# Substitutions in a minibinder designed against CheY

The target was chemotaxis protein CheY from Nitrobacteraceae.

Target sequence: MLNGSDPKTVVLVVEDEALLRMDAVDTIREAGFAVVEAADADAAIALIEGGNDIALVFTDLQLPGSMDGLTLAAAIKQRWPALKVIATSGDHDGGSAGRLPTGEPLLVKPYSNETLKRAIREAIDAG

Starting binder sequence: SRRRRRRYERLFRRLLRLPDIDFDKAYREFERFLEHLRAQGYTDEDDYRYLRREFDRLARERFGLDRLAR

The predicted pose of the binder on its target:
């Protein structure tokens, strides 16, 4: 049965590095999701507030401006507790793919496109 | 591979068309992106050489450097 009322799940990508952002956006679209993008946390919050019905935020921890990605993730958890968050970081200290102090999954750069797709699907399916 | 070359060339063209892009930012983005690809296990050195040549060509065209180089 065809159901034209089932919109694609929307993912917000927050990344200041343009090539990494564009590559992540293309990868997530290939996985079957709609994507909106932001280059910093203020733009990300505006998109979340703007009624885009975002299901998941994929954010770099290292963002320019007044709010870094850790602060963004905490603000999202407080204001939109049902909104899923996956963080990414360029930390090269050799730690395993872990979790933020607030519990969100963390993908340490560099991550593969398949790892990103799997992380998003798992986070959405867990909810 | 030919599919990867086309994908990344598209991204390079999009980067270089950004209105506030400058030479230093463009190359910083490119080098970080190549490091990201290498760490993903993308190991085709012919593709890396191709991508560097193409990025150099696109960047020189965008910033006008070919007209000044001798």
């Amino acid at each position: 049965m065809l159901n034209g009322s089932d919109p694609k799940t929307v993912v917000l990508v927050v990344e200041d590095e343009a090539l990494l952002r564009m590559d992540a956006v293309d990868t997530i679209r290939e996985a079957g999701f709609a994507v909106v993008e932001a280059a910093d946390a203020d733009a990300a919050i505006a998109l979340i507030e703007g009624g885009n019905d975002i299901a998941l935020v994929f954010t770099d921890l290292q963002l320019p401006g007044s709010m870094d990605g850790l602060t963004l993730a905490a603000a999202i958890k407080q204001r939109w507790p049902a909104l899923k968050v996956i963080a990414t970081s360029g930390d090269h200290d050799g730690g395993s793919a872990g979790r933020l102090p607030t519990g969100e999954p963390l993908l340490v750069k560099p991550y593969s496109n398949e790892t990103l797709k799997r992380a998003i699907r798992e986070a959405i399916d867990a909810g | 591979s030919r599919r990867r070359r086309r994908r990344y060339e598209r991204l390079f063209r999009r980067l270089l068309r950004l209105p506030d892009i400058d030479f230093d930012k463009a190359y910083r983005e490119f080098e970080r992106f190549l490091e990201h690809l290498r760490a993903q296990g993308y190991t085709d050195e012919d593709d890396y050489r191709y991508l560097r040549r193409e990025f150099d060509r696109l960047a020189r065209e965008r910033f006008g450097l070919d007209r000044l180089a001798r």

All structures and binding changes described here were computed predictions, not experimental observations.

## Mutant 1

The predicted consequence of Arg32→Tyr and His36→Phe, in binder helix 2, was a gain in binding. Tyr32 gave up a salt bridge to target Glu17 but still lay against it and hydrogen-bonded to target Lys109. Phe36 kept the contacts with target Leu20, Pro110 and Tyr111 and added Lys109, plausibly suiting this largely nonpolar patch. Neither substitution was tested alone, and both entered the incumbent, the best design so far.

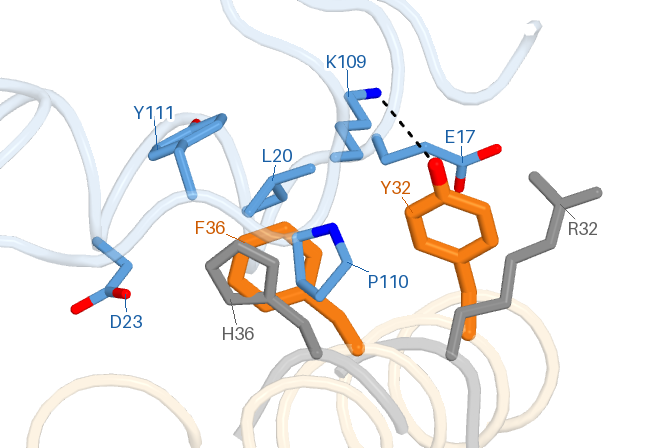
His36→Phe and Arg32→Tyr (old side chains gray, new orange) with target Glu17, Leu20, Lys109, Pro110 and Tyr111 (blue). Only one of the repeated predictions is pictured each time, with dashes for its possible hydrogen bonds; a bond that most other predictions lack is treated as absent in the text.

## Mutant 2

For predicted binding, Arg7→Tyr with Arg14→Leu was highly detrimental. Binder Arg7 had formed salt bridges with target Asp23 and Glu30 and hydrogen bonds with Thr27 and the Asp23 backbone, while binder Arg14 had paired with target Asp26. The mutant could not be placed reliably, perhaps because two positive charges facing this acidic helix were gone.

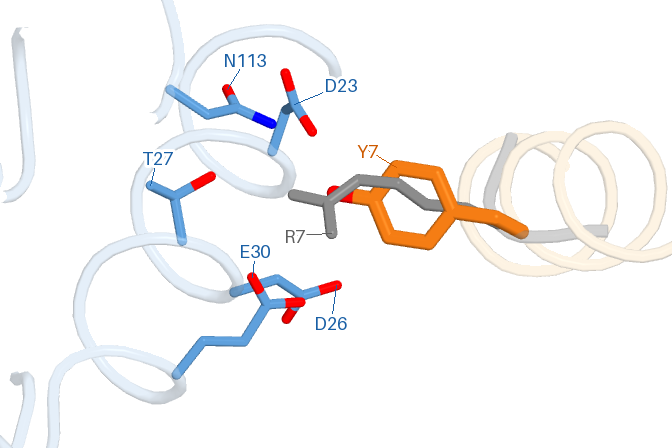
Arg7→Tyr, superposed on the incumbent's pose, with target Asp23, Thr27 and Glu30.

## Mutant 3

Tyr8→Arg, Leu11→Ile and Phe36→Gln appeared to impair modelled binding severely. No dependable binding mode emerged. A polar glutamine may have been a poor match for target Leu20 and Pro110, although reshaping binder residue 11 beside target Met22 could also have mattered.

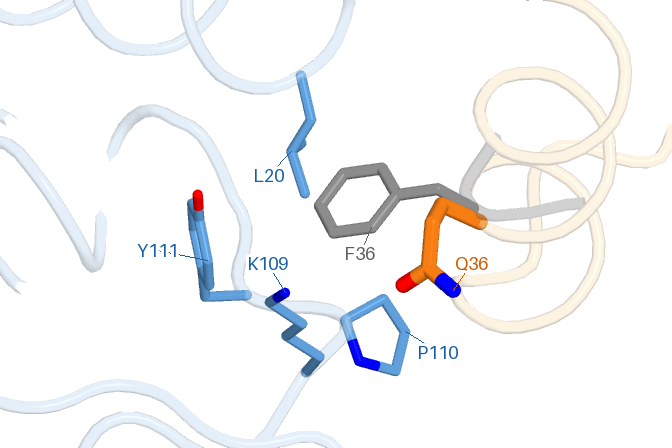
Phe36→Gln, superposed on the incumbent's pose, with target Leu20, Lys109, Pro110 and Tyr111.

## Mutant 4

Under Arg7→Thr and Leu18→Trp, the predicted interface became much weaker. Thr7 only grazed target Asp26, and binder residue 18 shifted from target Met22 to Ala18. Short, uncharged threonine probably could not replace the arginine's polar network.

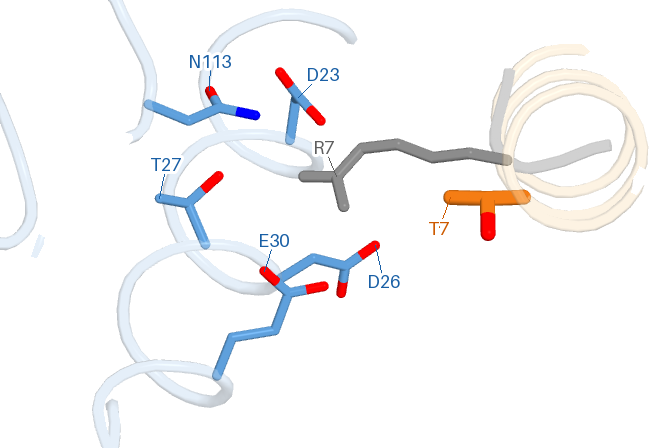
Arg7→Thr with target Asp23, Asp26, Thr27 and Glu30.

## Mutant 5

The computed consequence of Arg14→Ala and Glu29→Met was a large loss of binding. Binder Arg14 had engaged target Met22 and Asp26. Binder Glu29, despite the nearby negative charge of target Glu17, had hydrogen-bonded to the target's Ala18 backbone. Losing these polar contacts may have hurt, but the mutant's placement was too uncertain to tell.

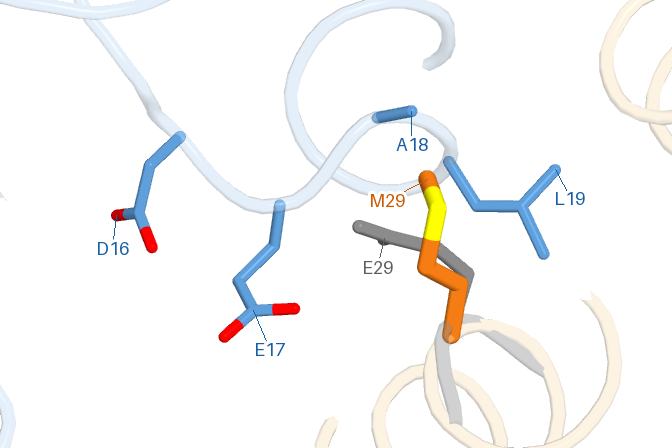
Glu29→Met, superposed on the incumbent's pose, with target Glu17, Ala18 and Leu19.

## Mutant 6

In terms of expected affinity, Arg7→His, Glu29→Val and Gln40→Asn were strongly detrimental. His7 made only a hydrogen bond to target Asp23, and Val29 rested against target Leu19. The bonds from binder positions 29 and 40 to the target backbone at Ala18 and Tyr111 disappeared. Binder Tyr32, Phe33 and Phe36 also lost contacts, suggesting a wider loosening, although binder Tyr42 reached target Pro110.

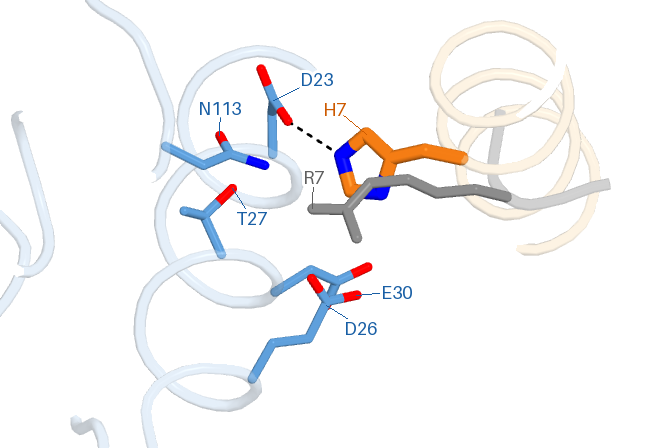
Arg7→His with target Asp23, Thr27 and Glu30.

## Mutant 7

Arg7→Glu with Tyr32→Asp appeared to impair predicted binding greatly. Glu7 held no persistent contact, and Asp32 lost the bond to target Lys109 while placing a negative charge beside target Glu17. Repulsion at both acidic sites was a plausible cause.

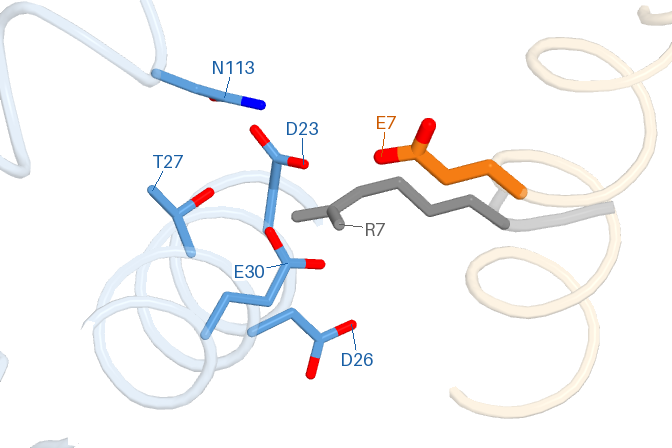
Arg7→Glu with target Asp23, Asp26 and Glu30.

## Mutant 8

With Glu29→Val and Phe33→Ile, the modelled interface became far weaker. Binder Phe33 had covered target Leu19, Leu20 and Asp23, which a smaller, branched side chain might not span, and valine could not make Glu29's hydrogen bond. No reliable complex was obtained to check either explanation.

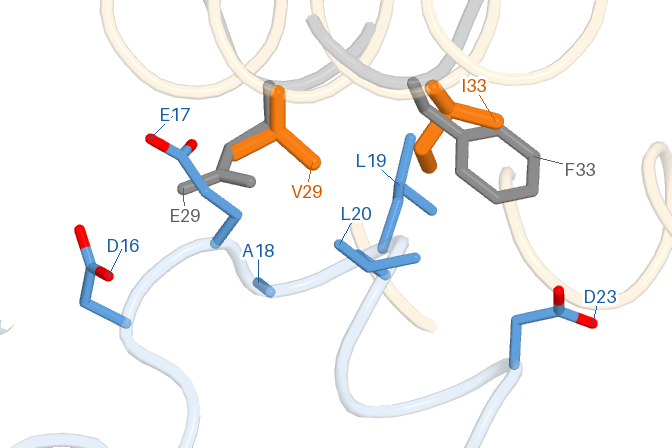
Glu29→Val and Phe33→Ile, superposed on the incumbent's pose, with target Ala18, Leu19, Leu20 and Asp23.

## Mutant 9

Arg7→Ala and Tyr32→Ala brought a large predicted loss in complex formation. Ala7 made no lasting contact, and Ala32 merely brushed target Glu17. Since no negative charge was introduced, removing these side chains seemed damaging enough by itself.

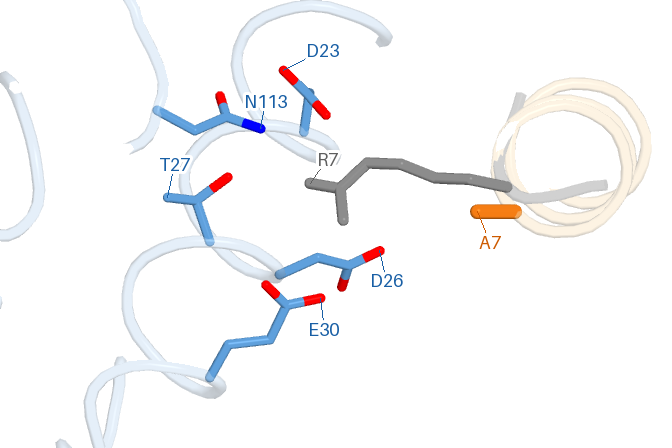
Arg7→Ala with target Asp23, Thr27 and Glu30.

## Mutant 10

For computed binding, Leu11→Ala with Leu15→His was detrimental. Ala11 still met target Met22 but no longer Asp23, while His15 kept target Leu19 and added Met22. Binder Arg14 switched its salt bridge from target Asp26 to Glu37, and binder Glu29 lost its bond to target Ala18. Smaller or more polar side chains probably covered the hydrophobic patch less well.

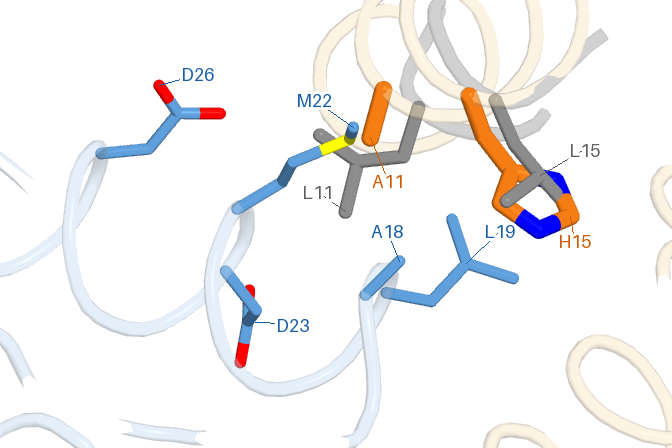
Leu15→His and Leu11→Ala with target Leu19, Met22 and Asp23.

## Mutant 11

Arg7→Lys, Leu15→Lys and Phe36→Trp appeared to reduce modelled binding sharply. Without a trustworthy arrangement, the cause remained open: lysine offers fewer hydrogen-bonding options than arginine, a charge may have suited target Leu19 poorly, and tryptophan may have been too bulky. Mutant 1 remained the incumbent.

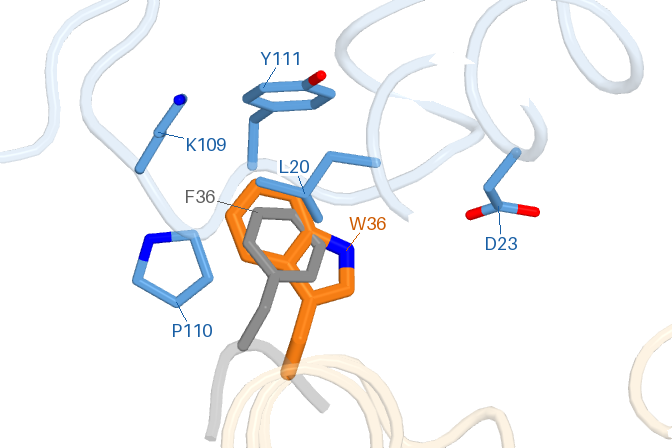
Phe36→Trp with target Leu20, Lys109, Pro110 and Tyr111.

## Mutant 12

Under Tyr42→Glu and Leu65→Asp, the predicted interface became stronger. In a binder loop, Tyr42 had rested on target Ser112, which Glu42 scarcely reached. Position 65, in binder helix 4, had no stable target contact before or after. The contacts did not explain the gain. Both substitutions were carried forward.

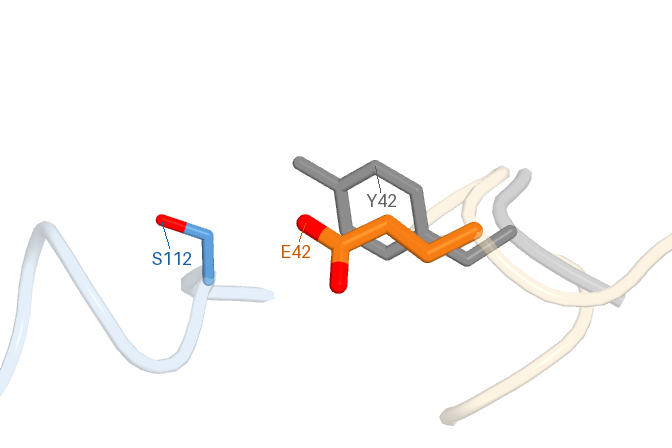
Tyr42→Glu with target Ser112.

## Mutant 13

The expected result of Tyr8→Lys, Tyr32→His and Ala39→Ile was a large loss of binding. Lys8 gained a salt bridge to target Asp23, His32 hydrogen-bonded to target Glu17 instead of Lys109, and Ile39 stayed on target Pro110. Binder Leu18 left target Met22. These modest changes did not readily account for so large a loss.

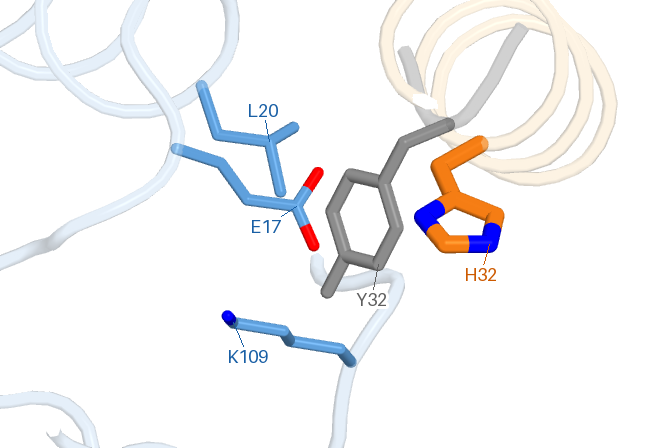
Tyr32→His with target Glu17, Leu20 and Lys109.

## Mutant 14

As far as predicted binding went, Glu29→Met with Phe33→Leu was very detrimental. Met29 touched target Ala18 without a hydrogen bond, and Leu33 kept target Leu19 but lost Leu20 and Asp23. New contacts between binder Tyr8 and target Asp23 did not compensate. As in mutant 8, the aromatic ring may have mattered, though its effect was not isolated.

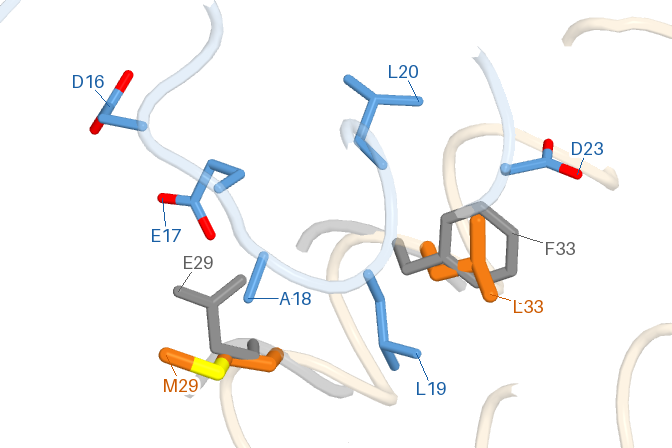
Glu29→Met and Phe33→Leu with target Ala18, Leu19, Leu20 and Asp23.

## Mutant 15

Leu11→Tyr, Gln40→Ala and Asp66→Glu appeared to improve modelled binding. Tyr11 kept its contact with target Met22 and hydrogen-bonded to target Asp23 and Asp26, plausibly suiting a boundary between nonpolar and acidic surfaces. Ala40 lost the bond to target Tyr111, but binder Glu42 now bonded to the backbone of target Asn113. Glu66 made no sustained contact. Binder Arg14 lost its salt bridge to target Asp26, and binder Leu18 its contact with target Met22. All three substitutions joined the incumbent, with their separate contributions unresolved.

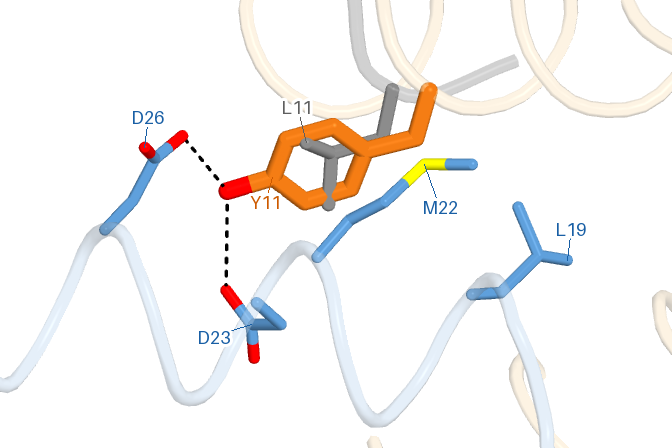
Leu11→Tyr with target Leu19, Met22, Asp23 and Asp26.

## Mutant 16

Under Glu29→Ala, Tyr32→Arg and Glu35→Ala, the predicted interface stayed about as strong. Ala29 gave up hydrogen bonds to the target backbone at Ala18 and Leu19 but removed a like charge near target Glu17, with which Arg32 formed a salt bridge. These effects may have cancelled, and binder position 35 had no regular partner in either form. The incumbent was retained.

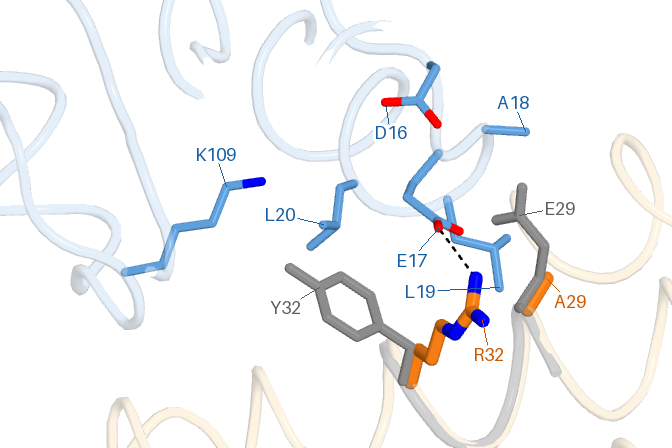
Glu29→Ala and Tyr32→Arg with target Glu17, Ala18 and Leu19.

## Final design and target preferences

Mutant 15 was best overall, with far better predicted binding than the starting design. It carried Leu11→Tyr, Arg32→Tyr, His36→Phe, Gln40→Ala, Tyr42→Glu, Leu65→Asp and Asp66→Glu.

Final binder sequence: SRRRRRRYERYFRRLLRLPDIDFDKAYREFEYFLEFLRAAGETDEDDYRYLRREFDRLARERFGDERLAR

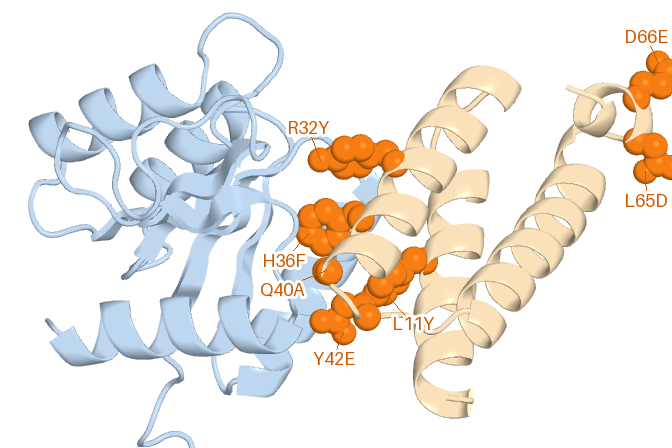
The final complex, with the target pale blue, the binder pale orange and side chains that differ from the start as orange spheres.

The predictions favored positive charges and hydrogen-bond donors against the target's acidic helix: binder Arg7 for target Asp23, Thr27 and Glu30, binder Arg10 for target Asp26, and binder Tyr11 for both aspartates. Every mutant lacking Arg7 fared far worse, although each also carried other substitutions.

They also favored hydrophobic cover, with binder Phe12, Leu15 and Phe33 around target Leu19, and binder Phe36 over target Leu20, Pro110 and Tyr111. Alanines at binder positions 39 and 40 fitted beside target Pro110, with binder Glu42 reaching target Asn113. Near target Glu17 there was some latitude, since binder Glu29 with Tyr32 performed much like Ala29 with Arg32 and Ala35.

The predictions argued against combinations that removed binder Arg7, put polar residues at binder position 15, replaced Phe33 or Phe36, placed valine or methionine at position 29, or brought another acidic side chain next to target Glu17.